# Stepwise mutation of a minibinder against a ribonuclease P protein

The starting design was a 63-residue, four-helix minibinder that lay across a helix and the adjoining strands of the ribonuclease P protein component of Ligilactobacillus salivarius. All structures and binding effects described here came from computation, with none measured experimentally.

Starting design: QNKKRRKRMMRRLAEKLKDKERHKKLGITKEETVEMIVDIVADLYGLSDEVEEELFEELMEEV

Target: MRKSYRVKKEAEFQTVFTQGQSCANRQFVVYMLEKPDQKHFRVGISVGKKIGNAVARNWVKRRIRQSLTELKPQLKQDCDFLVIARPTVAYMSMAEVKEHLKHVLKLAKVLGE

Binder L13, M36, I37 and I40 covered a hydrophobic patch formed by target F13, F17, V29 and I84. The binder's first helix ran beside target E10, Q14 and T18, while its second reached target S22 to A24 and Y31. Acidic residues in its third and fourth helices faced target K49, K50, R57, K61 and R86.

Each step introduced one binder mutation into the template, meaning the best design up to that point, and compared the two.

## Step 1. Y45F

Y45F removed the hydroxyl from a helix 3 tyrosine that hydrogen-bonded to target E10. The variant ranked about level with the template and was not kept. F45 only grazed target E10, suggesting that the hydrogen bond had contributed little.

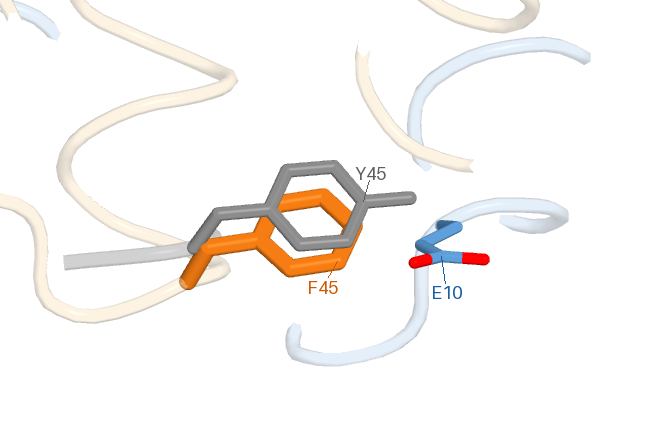
Y45F beside target E10, with the old side chain in gray, the new one in orange and target residues in blue. Throughout, dashed lines are the polar contacts of just the one model drawn; the description keeps to bonds found in a majority of the models.

## Step 2. D39Q

In helix 3, D39 hydrogen-bonded to target S46 and the backbone of target V47. D39Q, which substituted a longer, neutral amide, left the ranking essentially unchanged, and D39 stayed. Q39 kept the bond to target S46 and added one to the target G48 backbone, but binder E35 lost contacts with target G48 and K49. The gains and losses may have cancelled.

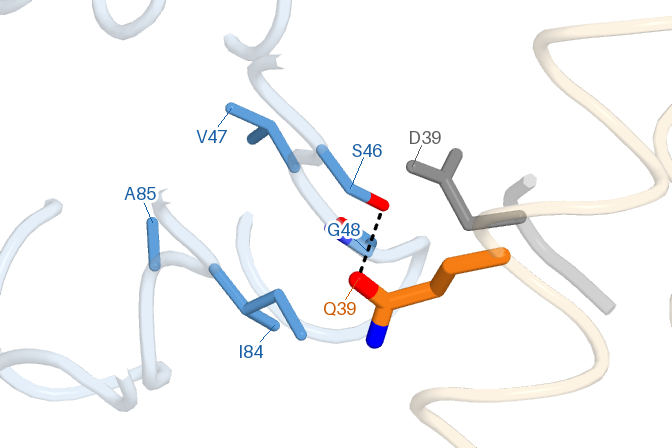
D39Q with target S46, V47, G48 and I84.

## Step 3. K16H

K16H put an imidazole in place of the helix 1 lysine resting against target T18. The two designs ranked alike, so the template stood. H16 leaned on the same threonine, a contact that apparently did not depend on lysine's length or charge.

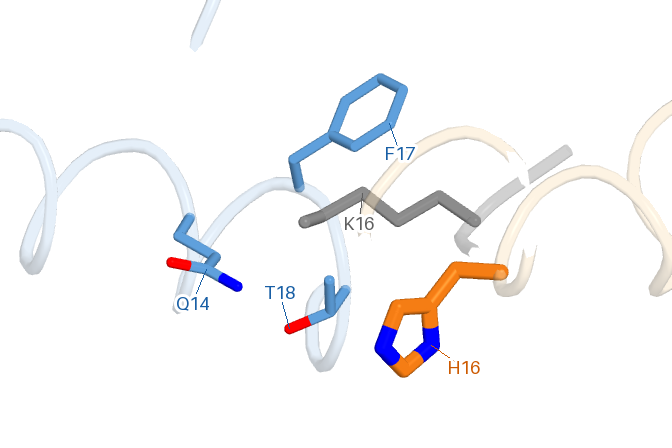
K16H with target Q14, F17 and T18.

## Step 4. R12N

R12, also in helix 1, hydrogen-bonded to target Q14. Shortening it through R12N made no appreciable difference to the ranking, and the mutation was set aside. N12 had no persistent contact with the target, so the original bond was probably dispensable, as polar contacts that compete with water often are.

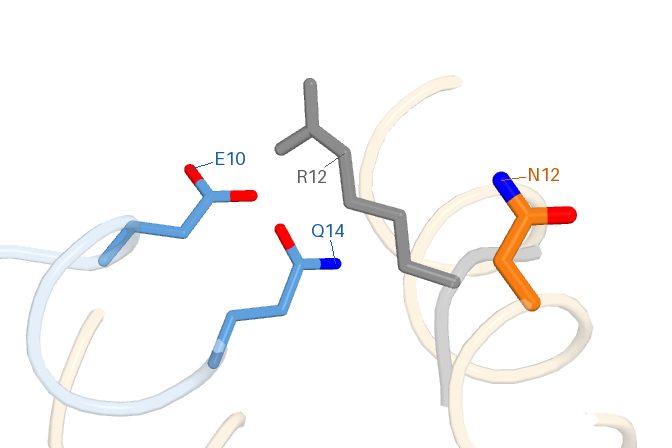
R12N near target E10 and Q14.

## Step 5. M9F

M9F exchanged a flexible helix 1 methionine, which lay against target E10, for an aromatic ring. This design ranked better and became the template. F9 touched both target E10 and Q14, while binder I40 gained contact with target F17. Farther away, binder E35 traded hydrogen bonds to the target backbone for a salt bridge with target K50. The broader, stiffer side chain may have seated the binder more snugly against the target helix.

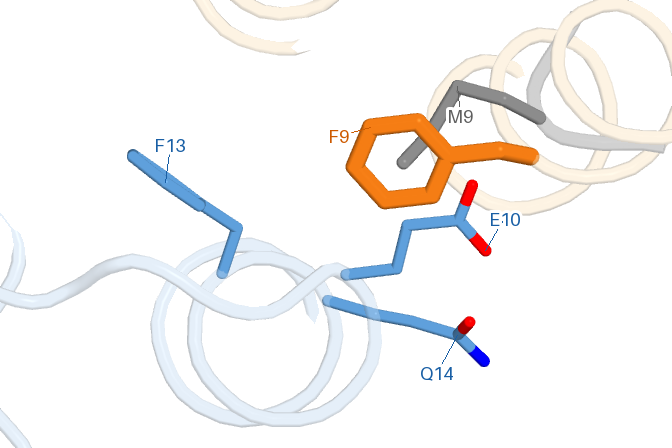
M9F with target E10, F13 and Q14.

## Step 6. D43H

D43 in helix 3 formed a salt bridge with target K61, and D43H replaced its carboxylate with a largely neutral ring. The variant ranked better, making M9F/D43H the template. H43 gave up the salt bridge and only brushed target F13. Among other shifts, binder M36 gained contact with target F17, and binder R22 moved its backbone partner from target G20 to S22. The local contacts did not explain the gain, although removing a charge beside the hydrophobic patch may have helped.

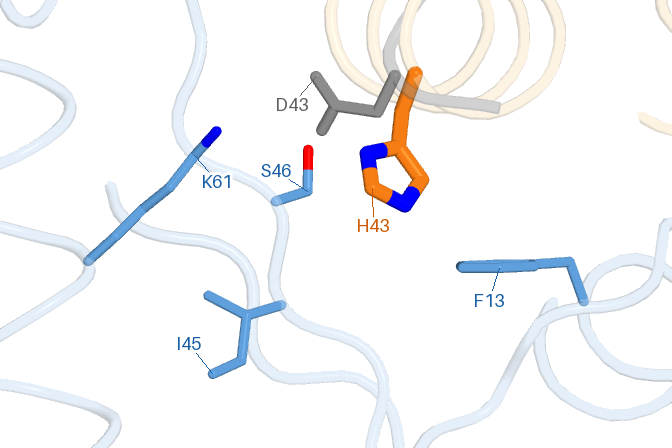
D43H among target F13, I45, S46 and K61.

## Step 7. K16L

In the updated template, K16 lay against target F17 and Y31. K16L made this side chain shorter, branched and nonpolar. It ranked worse and was discarded. L16 met target Q14 and T18 instead, which suggested that it lacked the reach to engage the two aromatic rings. Histidine may have escaped this penalty because the earlier template had no such contact to lose.

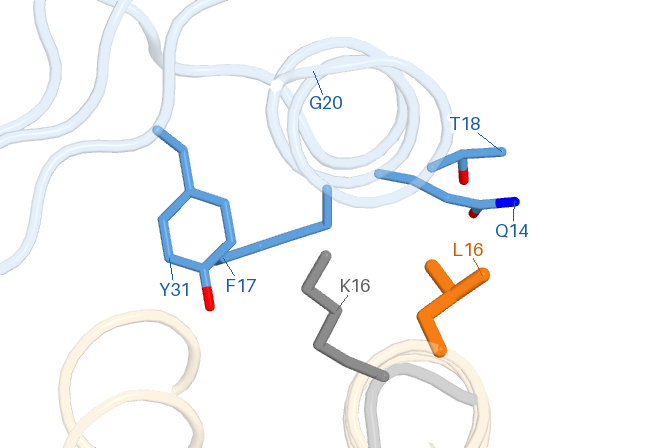
K16L with target Q14, F17, T18 and Y31.

## Step 8. R5Y

Near the start of helix 1, R5 formed a salt bridge with target E10. R5Y introduced an uncharged aromatic side chain, and the result ranked far worse than the template. The variant could not be placed reliably on the target, leaving no contacts to interpret. Loss of the charge pair, a poorly accommodated ring or both could have been responsible.

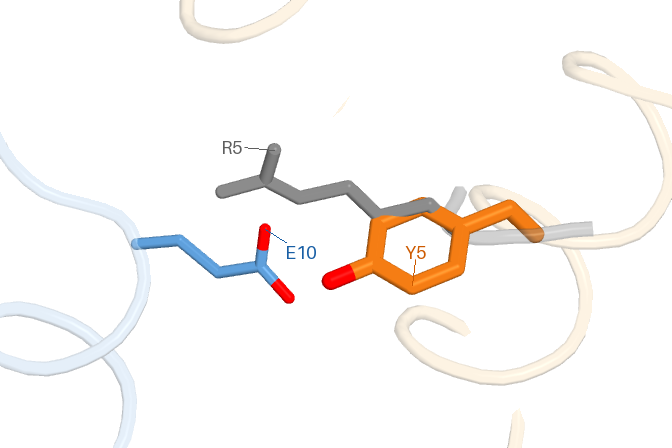
R5Y and target E10.

## Step 9. R5A

R5A cut the same arginine, still paired with target E10 in the template, back to a methyl group. The design ranked worse, and R5 was retained. A5 made no lasting target contact. Since both replacements removed the positive charge, the salt bridge probably mattered, with tyrosine's bulk perhaps adding a further cost.

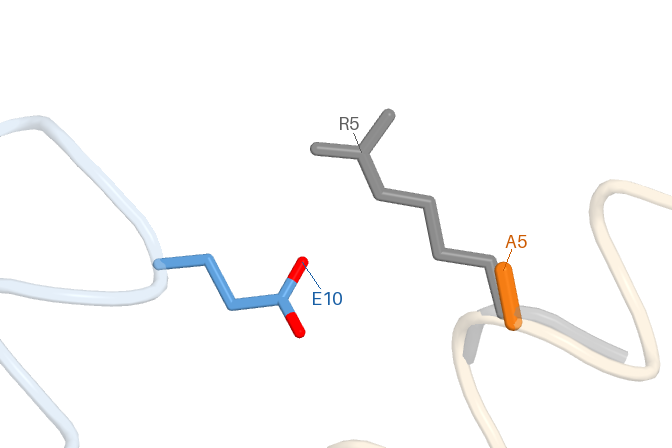
R5A and target E10.

## Step 10. E35Q

E35 in helix 3 lay alongside target K50 and formed a salt bridge with it. E35Q removed the charge while preserving the shape. The ranking hardly moved, and the template was unchanged. Q35 still rested against target K50, so packing at this site seemed sufficient without the ion pair.

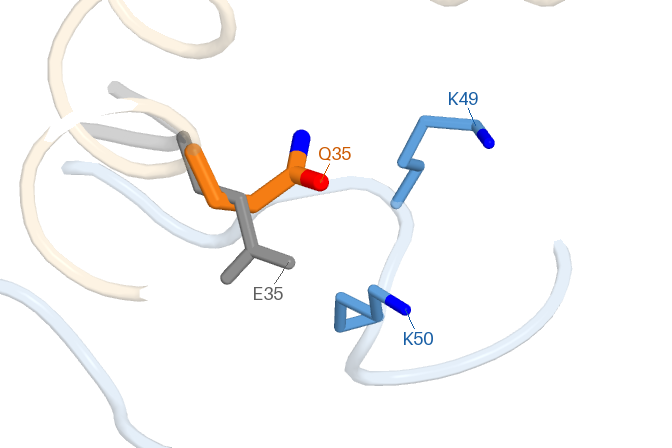
E35Q beside target K49 and K50.

## Step 11. D49W

D49W placed a large indole in helix 4, where the aspartate had paired with target R57 and contacted target K49, partly through a backbone hydrogen bond. This variant ranked worse and was dropped. W49 spread over target K49, N53 and R57, but both polar interactions disappeared, as did the bridge from binder R5 to target E10. The added surface apparently could not replace an acid in this basic region.

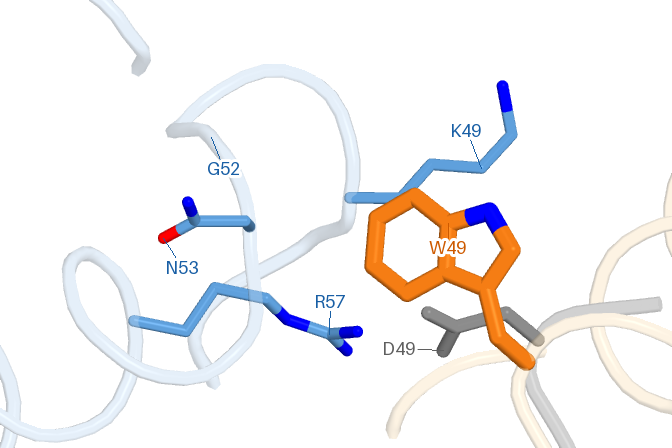
D49W with target K49, G52, N53 and R57.

## Step 12. K16R

K16R kept the positive charge of the lysine lying against target F17 and Y31 but replaced its amine with a guanidinium group. The design ranked far better, and M9F/K16R/D43H became the template. R16 preserved both aromatic contacts and added hydrogen bonds to the backbone of target F17 and G20. Arginine's long chain and flat, multi-donor tip probably allowed it to pack against rings and reach carbonyls at once, which lysine, histidine and leucine had not done.

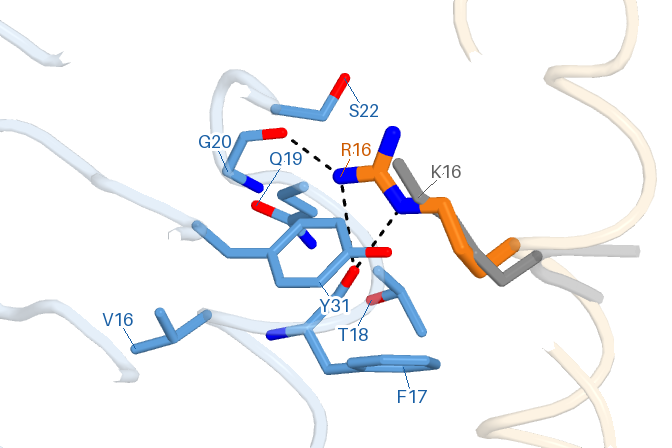
K16R with target F17, T18, G20 and Y31.

## Step 13. I28M

I28, in the loop between helices 2 and 3, sat against target V29. With I28M, which supplied an unbranched hydrophobic side chain, the design ranked far worse and was rejected. M28 still touched target V29, but binder R16 lost its contacts with target G20 and Y31. The branched isoleucine may have braced the loop and thereby positioned the neighbouring interface.

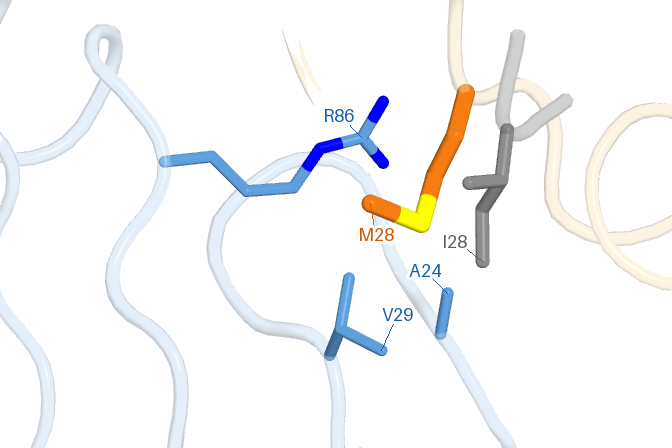
I28M with target A24, V29 and R86.

## Step 14. R22H

R22H shortened the helix 2 residue that hydrogen-bonded to the backbone of target S22. It ranked worse, so the arginine remained. H22 packed against target Y31 and hydrogen-bonded to it, while binder H23 lost its own bond to that tyrosine. Binder G27 and I28 also parted from target R86 and V29, respectively. The new histidine seemed to compete with its neighbour and unsettle the loop.

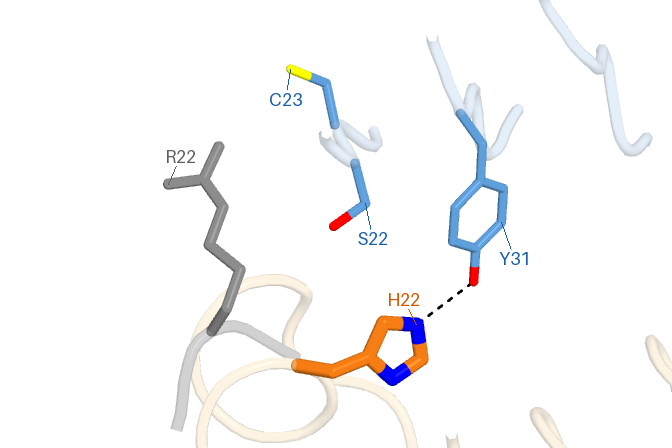
R22H beside target S22, C23 and Y31.

## Step 15. E35Q

E35Q was next applied to the template carrying R16, in which E35 still formed a salt bridge with target K50. The variant ranked on a par with the template and was not carried forward. Q35 stayed against target K50, although binder E31 also lost its bridge to that lysine. Neutral results in two backgrounds suggested that the charge at position 35 mattered little.

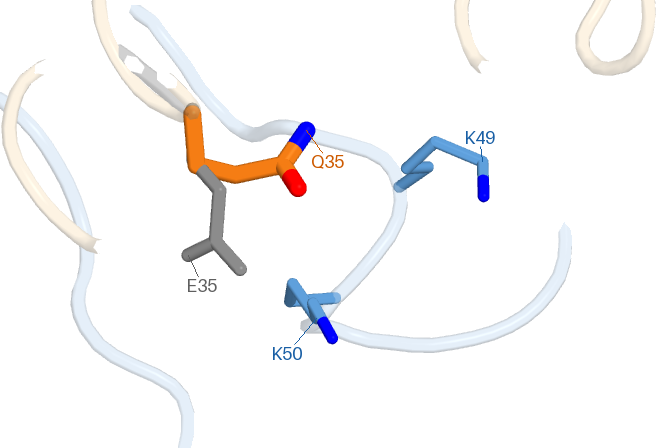
E35Q with target K49 and K50.

## Step 16. L44Q

Toward the end of helix 3, L44 contacted target F13. L44Q substituted a polar amide of similar size. The ranking worsened, and leucine was kept. Q44 lay against target E10 instead, probably leaving this edge of the hydrophobic patch less well covered.

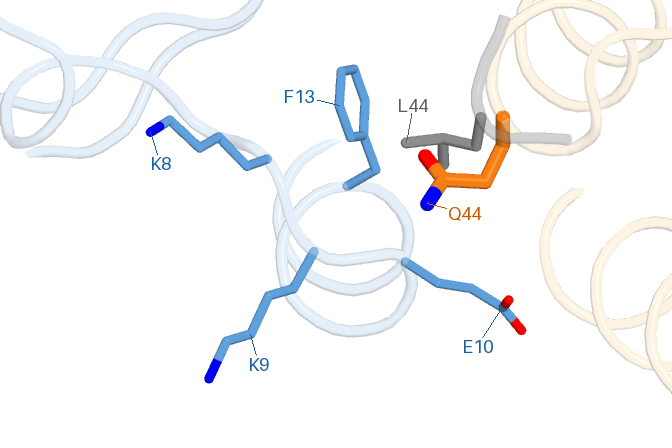
L44Q with target K8, K9, E10 and F13.

## Step 17. I37L

I37L moved the branch point of a helix 3 side chain that pressed against target F17. The isomer ranked far worse, and the template stood. No dependable bound arrangement emerged, so the cause remained uncertain. Because size and hydrophobicity were nearly preserved, exact shape probably mattered, either against the target or within the binder's own core.

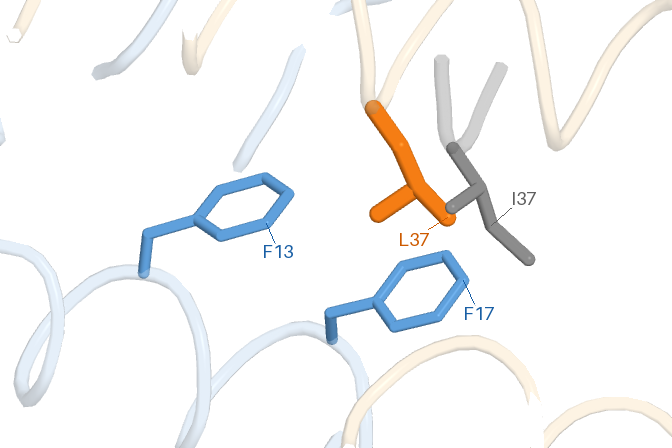
I37L near target F13 and F17.

## Step 18. F9R

F9R placed a long, cationic side chain where the helix 1 ring lay across target E10 and Q14. This design ranked far worse and was not adopted. Its position on the target was too uncertain to assign contacts. Considered alongside methionine and phenylalanine, the result suggested that this site needed nonpolar bulk despite the nearby target acid.

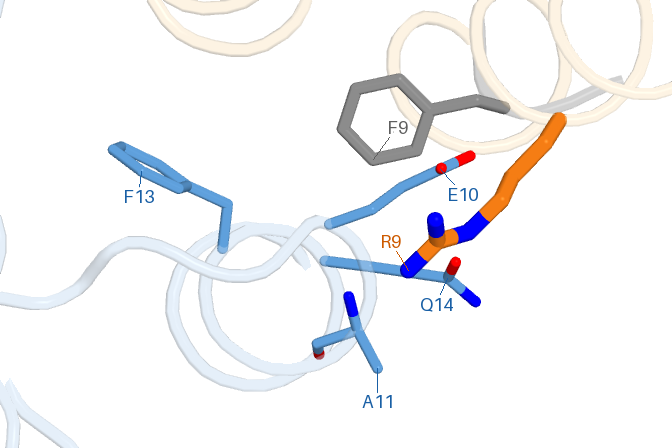
F9R, superimposed on the template's pose, with target E10, A11, F13 and Q14.

## Final design and interface preferences

The best design was M9F/K16R/D43H. It ranked far better than the starting design, and its interface was predicted with confidence.

Final design: QNKKRRKRFMRRLAERLKDKERHKKLGITKEETVEMIVDIVAHLYGLSDEVEEELFEELMEEV

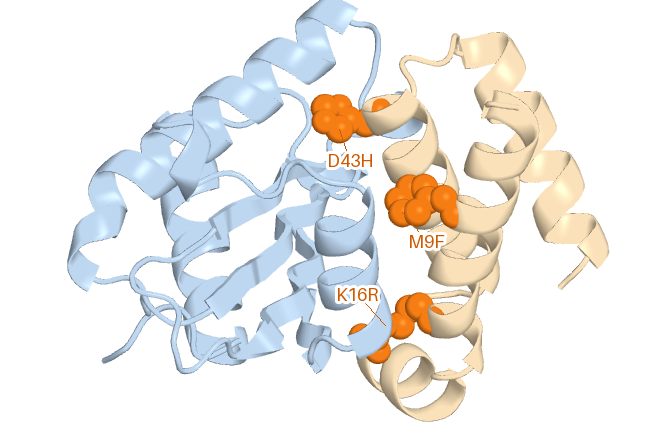
The final complex, with the target in pale blue, the binder in pale orange and the side chains that differ from the start as orange spheres.

The predictions favored a closely fitted hydrophobic surface over target F13, F17 and V29, supplied by binder L13, I28, M36, I37, I40 and L44. Of these, positions 28 and 37 preferred isoleucine even to conservative replacements, and position 44 preferred leucine to a polar amide; the others were not varied. An aromatic ring suited binder position 9, and histidine outranked aspartate at position 43 for reasons that remained unclear.

Around this centre, the predictions favored arginine at three binder positions: 16, to span target F17 and Y31 while bonding to the backbone; 22, to reach the backbone of target S22; and 5, to pair with target E10. Aspartate at binder position 49 suited target R57. By contrast, binder positions 12, 35, 39 and 45 tolerated the substitutions tried.

The changes to avoid, according to these predictions, were shortening the side chains at binder positions 5, 16 and 22, placing charge at 9 or polarity at 44, exchanging the acid at 49 for aromatic bulk, and altering the branching at 28 or 37.